A glutamate in the middle of an acidic helix marked the site on this target, a SiaC family regulatory phosphoprotein domain-containing protein from Bacteroidota. The binder was a nanobody, and residues are numbered sequentially along each chain, not by an antibody scheme.

Target: MNPIKIEGTEDTPAVCLDKTIGVFEVSGRSLPEDAAGFYAPILKWLENYAADPNPKTEFTIKLEYFNTASSKLLLDLLTRLEKISNAKILWYSYEDDEDMQEAGQEFSELVEVPFELKNF

Starting nanobody: QVQLVESGGALVQPGGSLRLSCAASGRLSGIRSMRWYRQAPGKEREWVAYISILLGIPLYEDSVKGRFTISRDDARNTVYLQMNSLKPEDTAVYYCAALVRDLGNRELYWGQGTQVTVSS

Predicted structure:
């Protein structure tokens, strides 16, 4: 399956989804004007990946910020991982960013996938 | 301390609608989210809907998306769950919960629950 590589902008995250090398990462800032449109190909990619996943999947979230429209799409994205055997989520936040730390905690309570809350 | 009182549970036919209410009282200042959970007979309690300050918009478990709506009435300190297109699988005791964060403590307070039964 073809990888996704999206270059980040000031308002949209960088995305790398590559089954062959085992990289699954979303990073940067998420303030897209059309959150549903931005995340749609990512969600579709994950649906296809879930049909034949790698033996281990470590999905990395390195978002420095996300807006409220992105919250819904992030939940959809992370929920896709529930169907993947041996998946985990690595949620990164800065040590002094209590809001992003709490956001990771809240998402961990909403999805049935193990989280590791990590610092940059 | 937060006290939560649910109401509105009933017997309804498949395809019907029902609105649950959760009145909150006591010390409300530390509340970070209000939530609905449900517990079907012989199953574990599962989240249904979240409304939180940090995530900004209401979030829903996949099986209820498009059918259920969580909302708040801040003047009455009340959270609602509007349930449309009800299915037998929605039969459960529904619990309101409030997540309170205060001085490093993170606690979840629960209501007593209200029974929803969907049967023909």
């Amino acid at each position: 399956m073809n990888p996704i590589k999206i270059e980040g902008t000031e308002d949209t995250p960088a995305v790398c989804l590559d089954k062959t090398i085992g990289v699954f990462e979303v990073s940067g800032r998420s303030l897209p004007e059309d959150a549903a449109g931005f995340y749609a190909p990512i969600l579709k990619w994950l649906e296809n990946y879930a049909a034949d996943p790698n033996p281990k999947t470590e999905f990395t979230i390195k978002l420095e910020y996300f807006n409220t429209a992105s919250s819904k799409l992030l939940l959809d994205l992370l929920t896709r991982l529930e169907k993947i055997s041996n998946a985990k989520i690595l949620w990164y936040s800065y040590e002094d960013d209590e809001d992003m730390q709490e956001a990771g905690q809240e998402f961990s309570e909403l999805v049935e996938v193990p989280f590791e809350l990590k610092n940059f | 301390q937060v006290q939560l009182v649910e109401s509105g549970g009933a017997l309804v036919q498949p395809g019907g609608s029902l609105r649950l209410s959760c009145a909150a009282s006591g010390r409300l200042s530390g509340i970070r989210s209000m939530r609905w959970y449900r517990q079907a007979p012989g199953k574990e309690r599962e989240w249904v809907a979240y409304i939180s300050i940090l995530l900004g918009i209401p979030l829903y478990e996949d099986s209820v998306k498009g059918r259920f709506t969580i909302s708040r009435d801040d003047a009455r300190n009340t959270v609602y769950l509007q349930m449309n297109s009800l299915k037998p699988e929605d039969t459960a005791v529904y619990y309101c919960a409030a997540l309170v964060r205060d001085l490093g403590n993170r606690e979840l307070y629960w209501g007593q629950g209200t029974q929803v039964t969907v049967s023909s």

That glutamate, E106, accepted a hydrogen bond from S52 in the binder's CDR2. In the same loop, L55 lay against the target's F66, A103 and F107, while R101 and R106 of CDR3 paired with other glutamates on the helix.

Every structure and every effect on binding described here was computed from a model's assessment of the interface, and none was measured. Each round mutated the reference, meaning the best design so far, and was compared with it.

## Round 1: G56→H/I57→Y

G56→H/I57→Y was predicted to impair binding. In CDR2, G56 had grazed the target's T68, and I57 had rested on T68 and K72. The variant could not be placed reliably. Two added rings may have crowded this helix, though neither was tested alone.

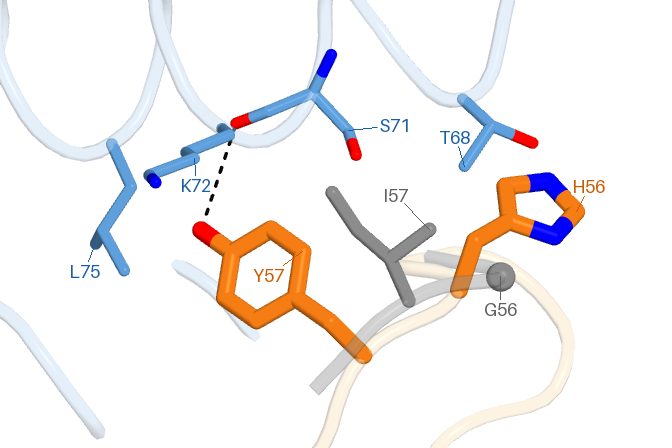
G56→H/I57→Y beside target T68, S71, K72 and L75, with old side chains gray, new ones orange and target residues blue. Each close-up shows one of several predicted models, with close polar atoms joined by dashes; the text counts only contacts that most of the models share.

## Round 2: L55→S/I57→W

L55→S/I57→W was inferior by the score and gave no dependable binding geometry. Besides its nonpolar contacts, L55 had made a backbone hydrogen bond to the target's S71. Serine offers little hydrophobic surface and tryptophan needs more room than isoleucine, so either could have spoiled the fit.

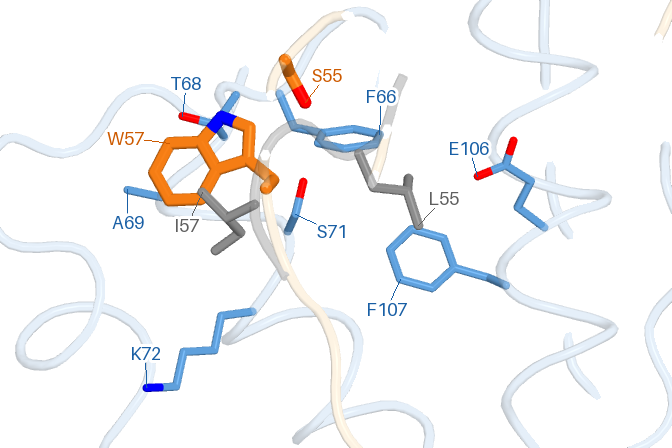
L55→S/I57→W laid onto the reference pose, near target F66, T68, K72 and F107.

## Round 3: S52→T

S52→T was predicted to be damaging. The serine had hydrogen-bonded to the target's E106, and with threonine the complex became uncertain. Threonine keeps the hydroxyl, so its extra methyl group may have crowded the site or turned that hydroxyl away.

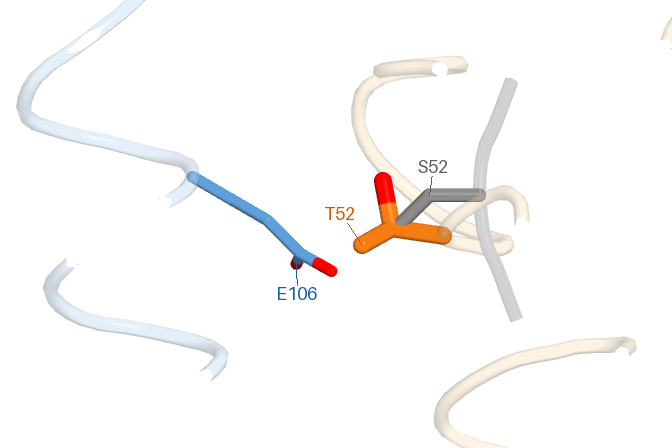
S52→T next to target E106.

## Round 4: S33→N/R106→S

S33→N/R106→S was predicted to improve binding and became the reference. In CDR1, S33 had lacked a stable partner, whereas the longer N33 hydrogen-bonded to the target's E106. In CDR3, S106 gave up the arginine's salt bridges to target E102 and E109 and its contact with Q105.

The nanobody also shifted. Its R32 gained contact with target E102, and its I57 with target L75 and F107, while its R35 lost a salt bridge to E109 and its W47 stopped leaning on L110. The new hydrogen bond and packing may have outweighed the losses, but neither mutation could be credited alone.

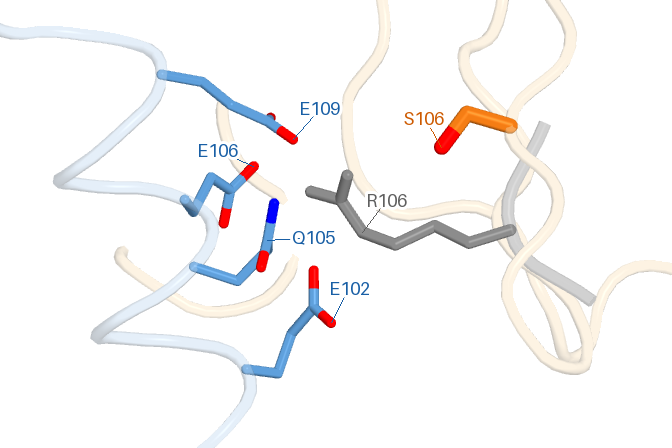
R106→S with target E102, Q105, E106 and E109.

## Round 5: N33→F/L55→E

By the score, N33→F/L55→E was far inferior, and no trustworthy complex emerged. Phenylalanine cannot supply the hydrogen bond that N33 had given target E106. Glutamate at binder position 55 would also bring a charge against the target's F66 and F107, probably at a high cost in lost hydration.

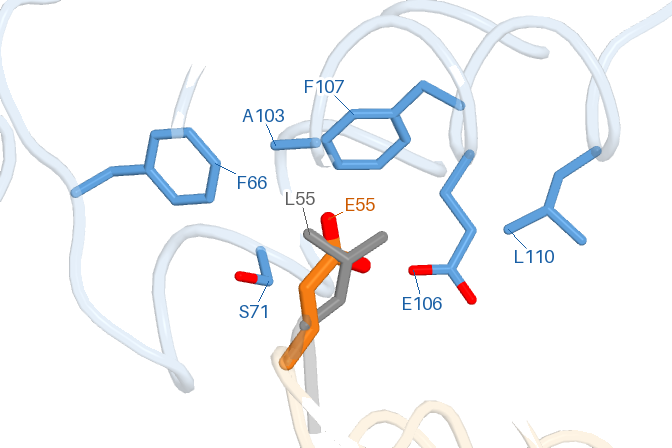
L55→E overlaid on the reference pose, among target F66, A103, E106 and F107.

## Round 6: N33→D/S106→R

N33→D/S106→R was predicted to impair binding severely, leaving the nanobody's position unresolved. Aspartate replaced a hydrogen-bond donor with a negative charge facing target E106. Repulsion there seemed the likelier cause, since binder S106 had no lasting contact to lose and the starting design had accommodated arginine, but the two mutations were not separated.

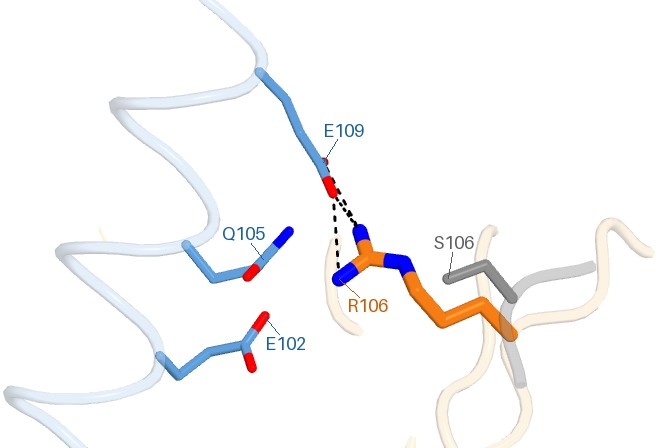
S106→R near target E102, Q105 and E109.

## Round 7: I57→K/P58→I

I57→K/P58→I was predicted to be highly damaging. In the reference, I57 lay against the target's S71, K72, L75 and F107, while P58 only brushed K72. The variant had no reliable placement. Lysine may have suited neither the nonpolar patch nor the like charge of K72, and the share due to I58 was unknown.

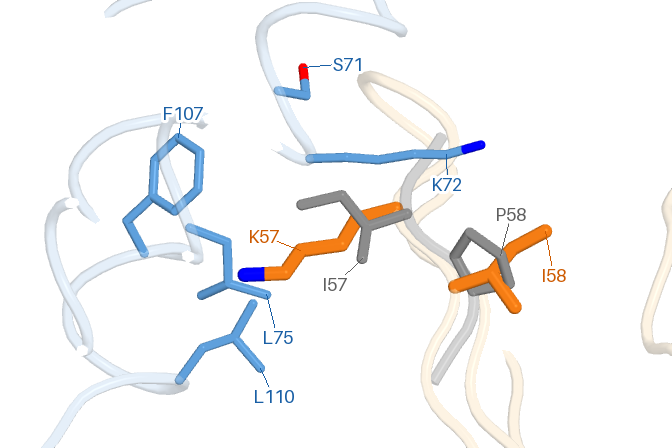
I57→K/P58→I superimposed on the reference pose, with target S71, K72, L75 and F107.

## Round 8: L54→V

L54→V was inferior by the score. This CDR2 leucine had spanned the target's D99, E102 and A103, and valine kept E102 and A103 but lost D99. Both side chains are hydrophobic, which suggested that reach mattered here.

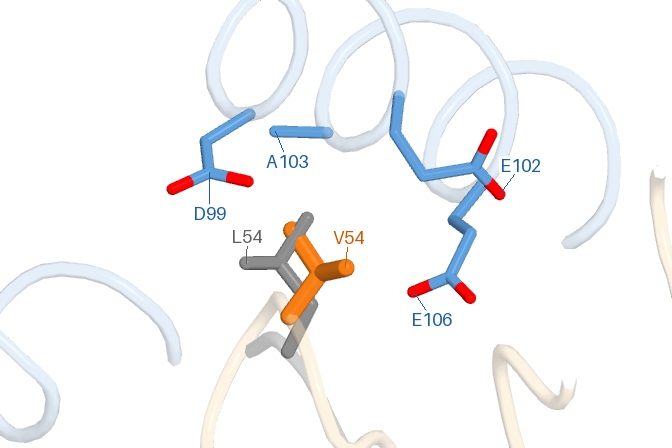
L54→V against target D99, E102, A103 and E106.

## Round 9: L99→V/R101→E

The CDR3 pair L99→V/R101→E was predicted to impair binding greatly. L99 had only skimmed the target's E109, but R101 had formed salt bridges with both E102 and E109. No convincing arrangement was found for the variant, plausibly because the charge reversal turned attraction into repulsion, although V99 may have contributed.

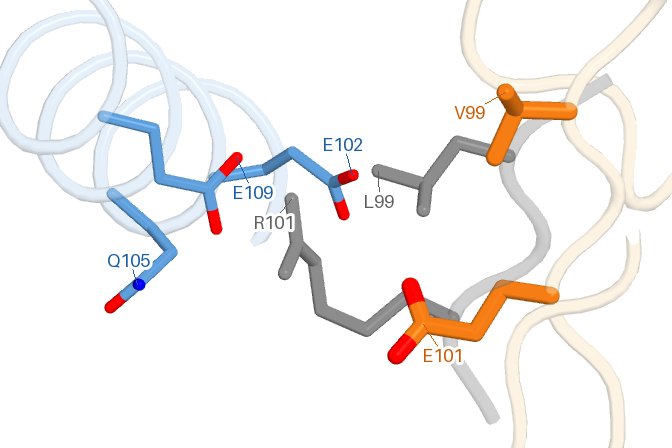
L99→V/R101→E facing target E102, Q105 and E109.

## Round 10: M34→V

M34→V was predicted to be tolerated, coming out about level with the reference, and was not carried forward. Neither side chain at this CDR1 position made a persistent contact with the target, consistent with the neutral result.

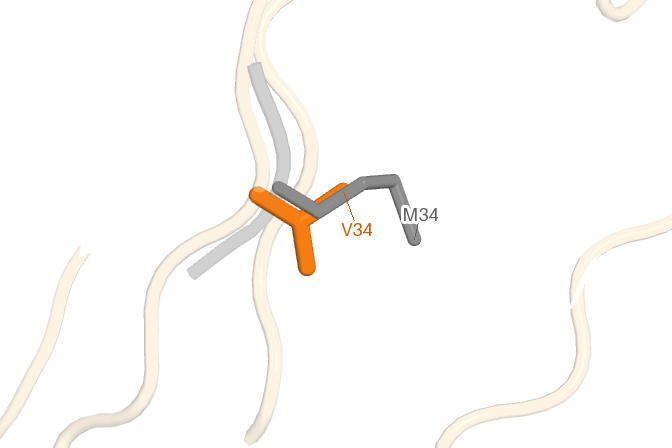
M34→V, with no target residue near enough to draw.

## Round 11: R32→H/Y50→R

R32→H/Y50→R was far inferior by the score. R32 had made a salt bridge with target E102, while Y50 had hydrogen-bonded to target E106 and rested on L110. The new contacts could not be established. Histidine is shorter than arginine and mostly uncharged, and arginine lacks tyrosine's ring, so both sites may have suffered.

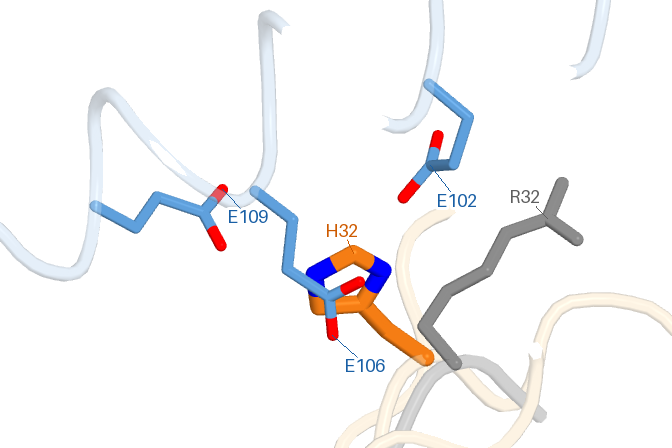
R32→H laid onto the reference pose, near target E102, E106 and E109.

## Round 12: P58→T

P58→T was predicted to be strongly advantageous and became the reference, joining N33 and S106. Threonine, like proline, made only glancing contact with the target's K72, so the contacts did not explain the gain. One possibility is that removing proline's backbone constraint let CDR2 settle more comfortably.

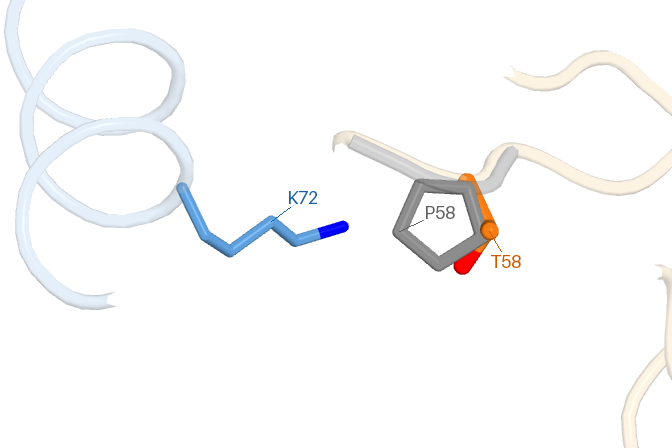
P58→T beside target K72.

## Round 13: M34→A

M34→A was predicted to impair binding. Neither residue engaged the target steadily, yet binder I57 lost its contacts with target L75 and F107, and binder R101 lost its salt bridge to E109. Since valine had been tolerated in the previous reference, position 34 may need some hydrophobic bulk to support the loops from within.

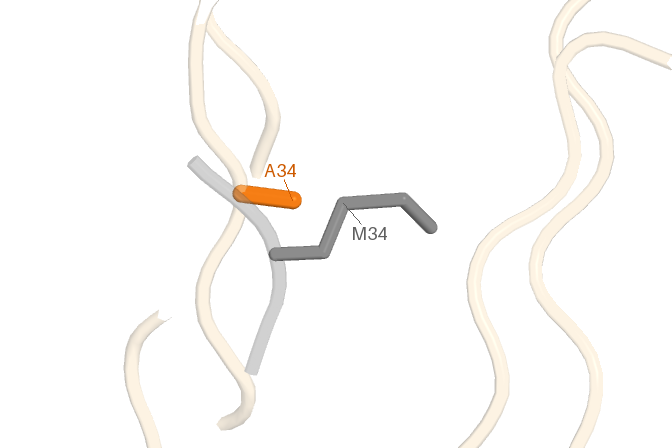
M34→A, with no target residue within drawing range.

## Round 14: L54→K/L55→W

For L54→K/L55→W, the prediction was severe damage, with no well-defined complex. The two leucines had covered a target surface running from D99 and E102 to F66 and F107. Tryptophan may have been too large for it, and any attraction between lysine and the nearby acids apparently did not compensate.

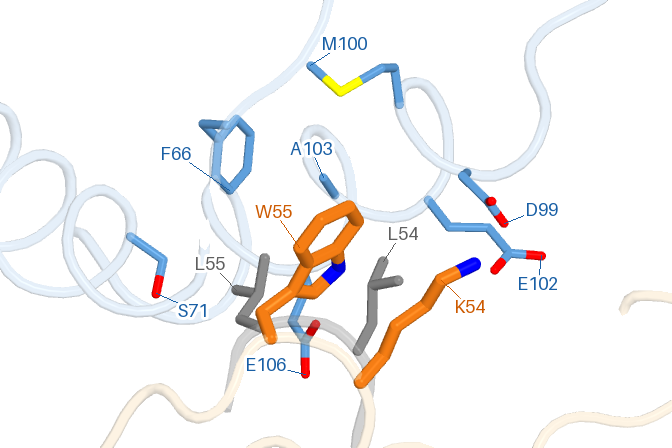
L54→K/L55→W with target F66, D99, E102, A103 and E106.

## Round 15: R101→Q

R101→Q came out inferior by the score. Arginine had lain along the target's E102 and Q105 and formed salt bridges to E102 and E109, whereas glutamine merely grazed Q105. This single mutation supported the reading of round 9, that a long, positive side chain suited the acidic helix.

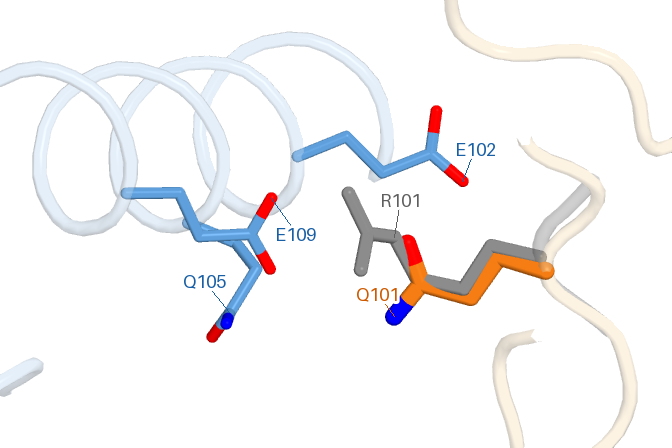
R101→Q opposite target E102, Q105 and E109.

## Round 16: L55→K

L55→K was predicted to impair binding sharply. Leucine had nestled among the target's F66, A103, E106 and F107, and with lysine the nanobody could not be positioned with any certainty. Despite the nearby glutamate, the spot seemed to call for a medium-sized nonpolar residue, in keeping with the variants carrying serine, glutamate or tryptophan there.

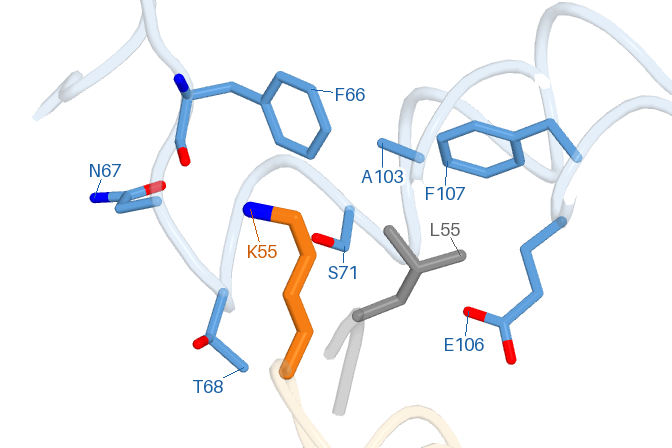
L55→K overlaid on the reference pose, among target F66, S71, A103, E106 and F107.

## Round 17: R32→Q/L54→D

R32→Q/L54→D was predicted to be very damaging, and the binding geometry was left in doubt. Glutamine removed the charge that had paired R32 with target E102. Aspartate put an acid where L54 had met target D99 and E102, so lost attraction and new repulsion may have combined.

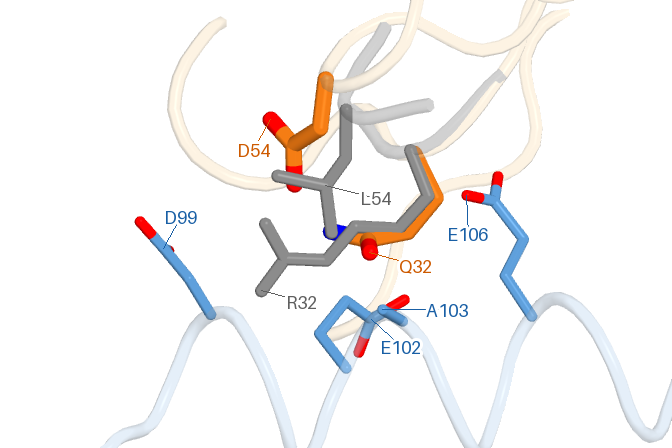
R32→Q/L54→D superimposed on the reference pose, with target D99, E102, A103 and E106.

## Round 18: Y50→E/I57→L

Y50→E/I57→L was far inferior by the score. E50 kept neither the tyrosine's hydrogen bond to target E106 nor its contact with L110. L57 still met target S71 and K72 but no longer L75 or F107, and binder R101 stopped resting against E102. Charge at position 50 and side-chain shape at 57 could both have mattered.

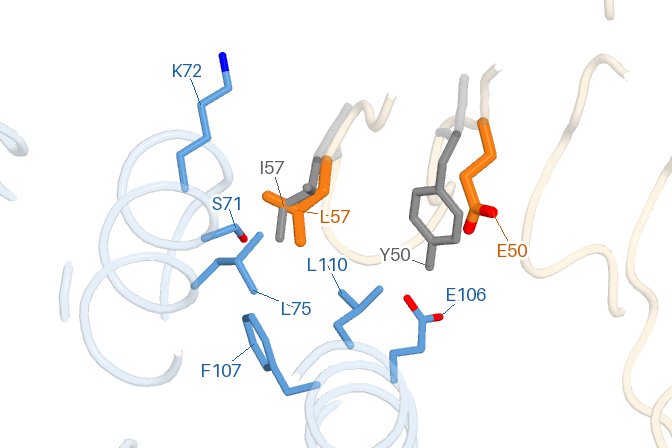
Y50→E/I57→L near target S71, K72, L75, E106, F107 and L110.

## The resulting design

The best design came from round 12. It carried S33→N/P58→T/R106→S and was far superior to the starting nanobody by the score, with a confidently predicted interface.

Final nanobody: QVQLVESGGALVQPGGSLRLSCAASGRLSGIRNMRWYRQAPGKEREWVAYISILLGITLYEDSVKGRFTISRDDARNTVYLQMNSLKPEDTAVYYCAALVRDLGNSELYWGQGTQVTVSS

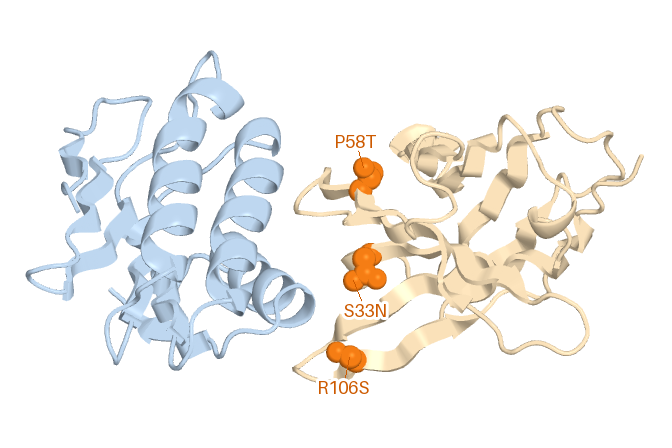
The whole final complex, with the target pale blue, the binder pale orange and the side chains from S33→N/P58→T/R106→S as orange spheres.

The predictions favored a binder that surrounded the target's E106 with neutral hydrogen-bond donors, here N33, Y50 and S52. They also favored aliphatic CDR2 side chains of a particular size and shape: L54 reaching target D99, L55 against F66, A103 and F107, and I57 against L75 and F107. Long positive side chains completed the interface, with binder R32 pairing with target E102, and binder R101 with both E102 and E109. Behind these contacts, threonine was much preferred to proline at binder position 58, and position 34 appeared to need more bulk than alanine.

The changes to avoid, by these predictions, were charging L55, shortening L54, branching S52 and neutralizing R101. Variants that set acids against the acidic helix, or put large rings or lysine at binder position 57, also fared poorly, although those mutations were only seen in pairs.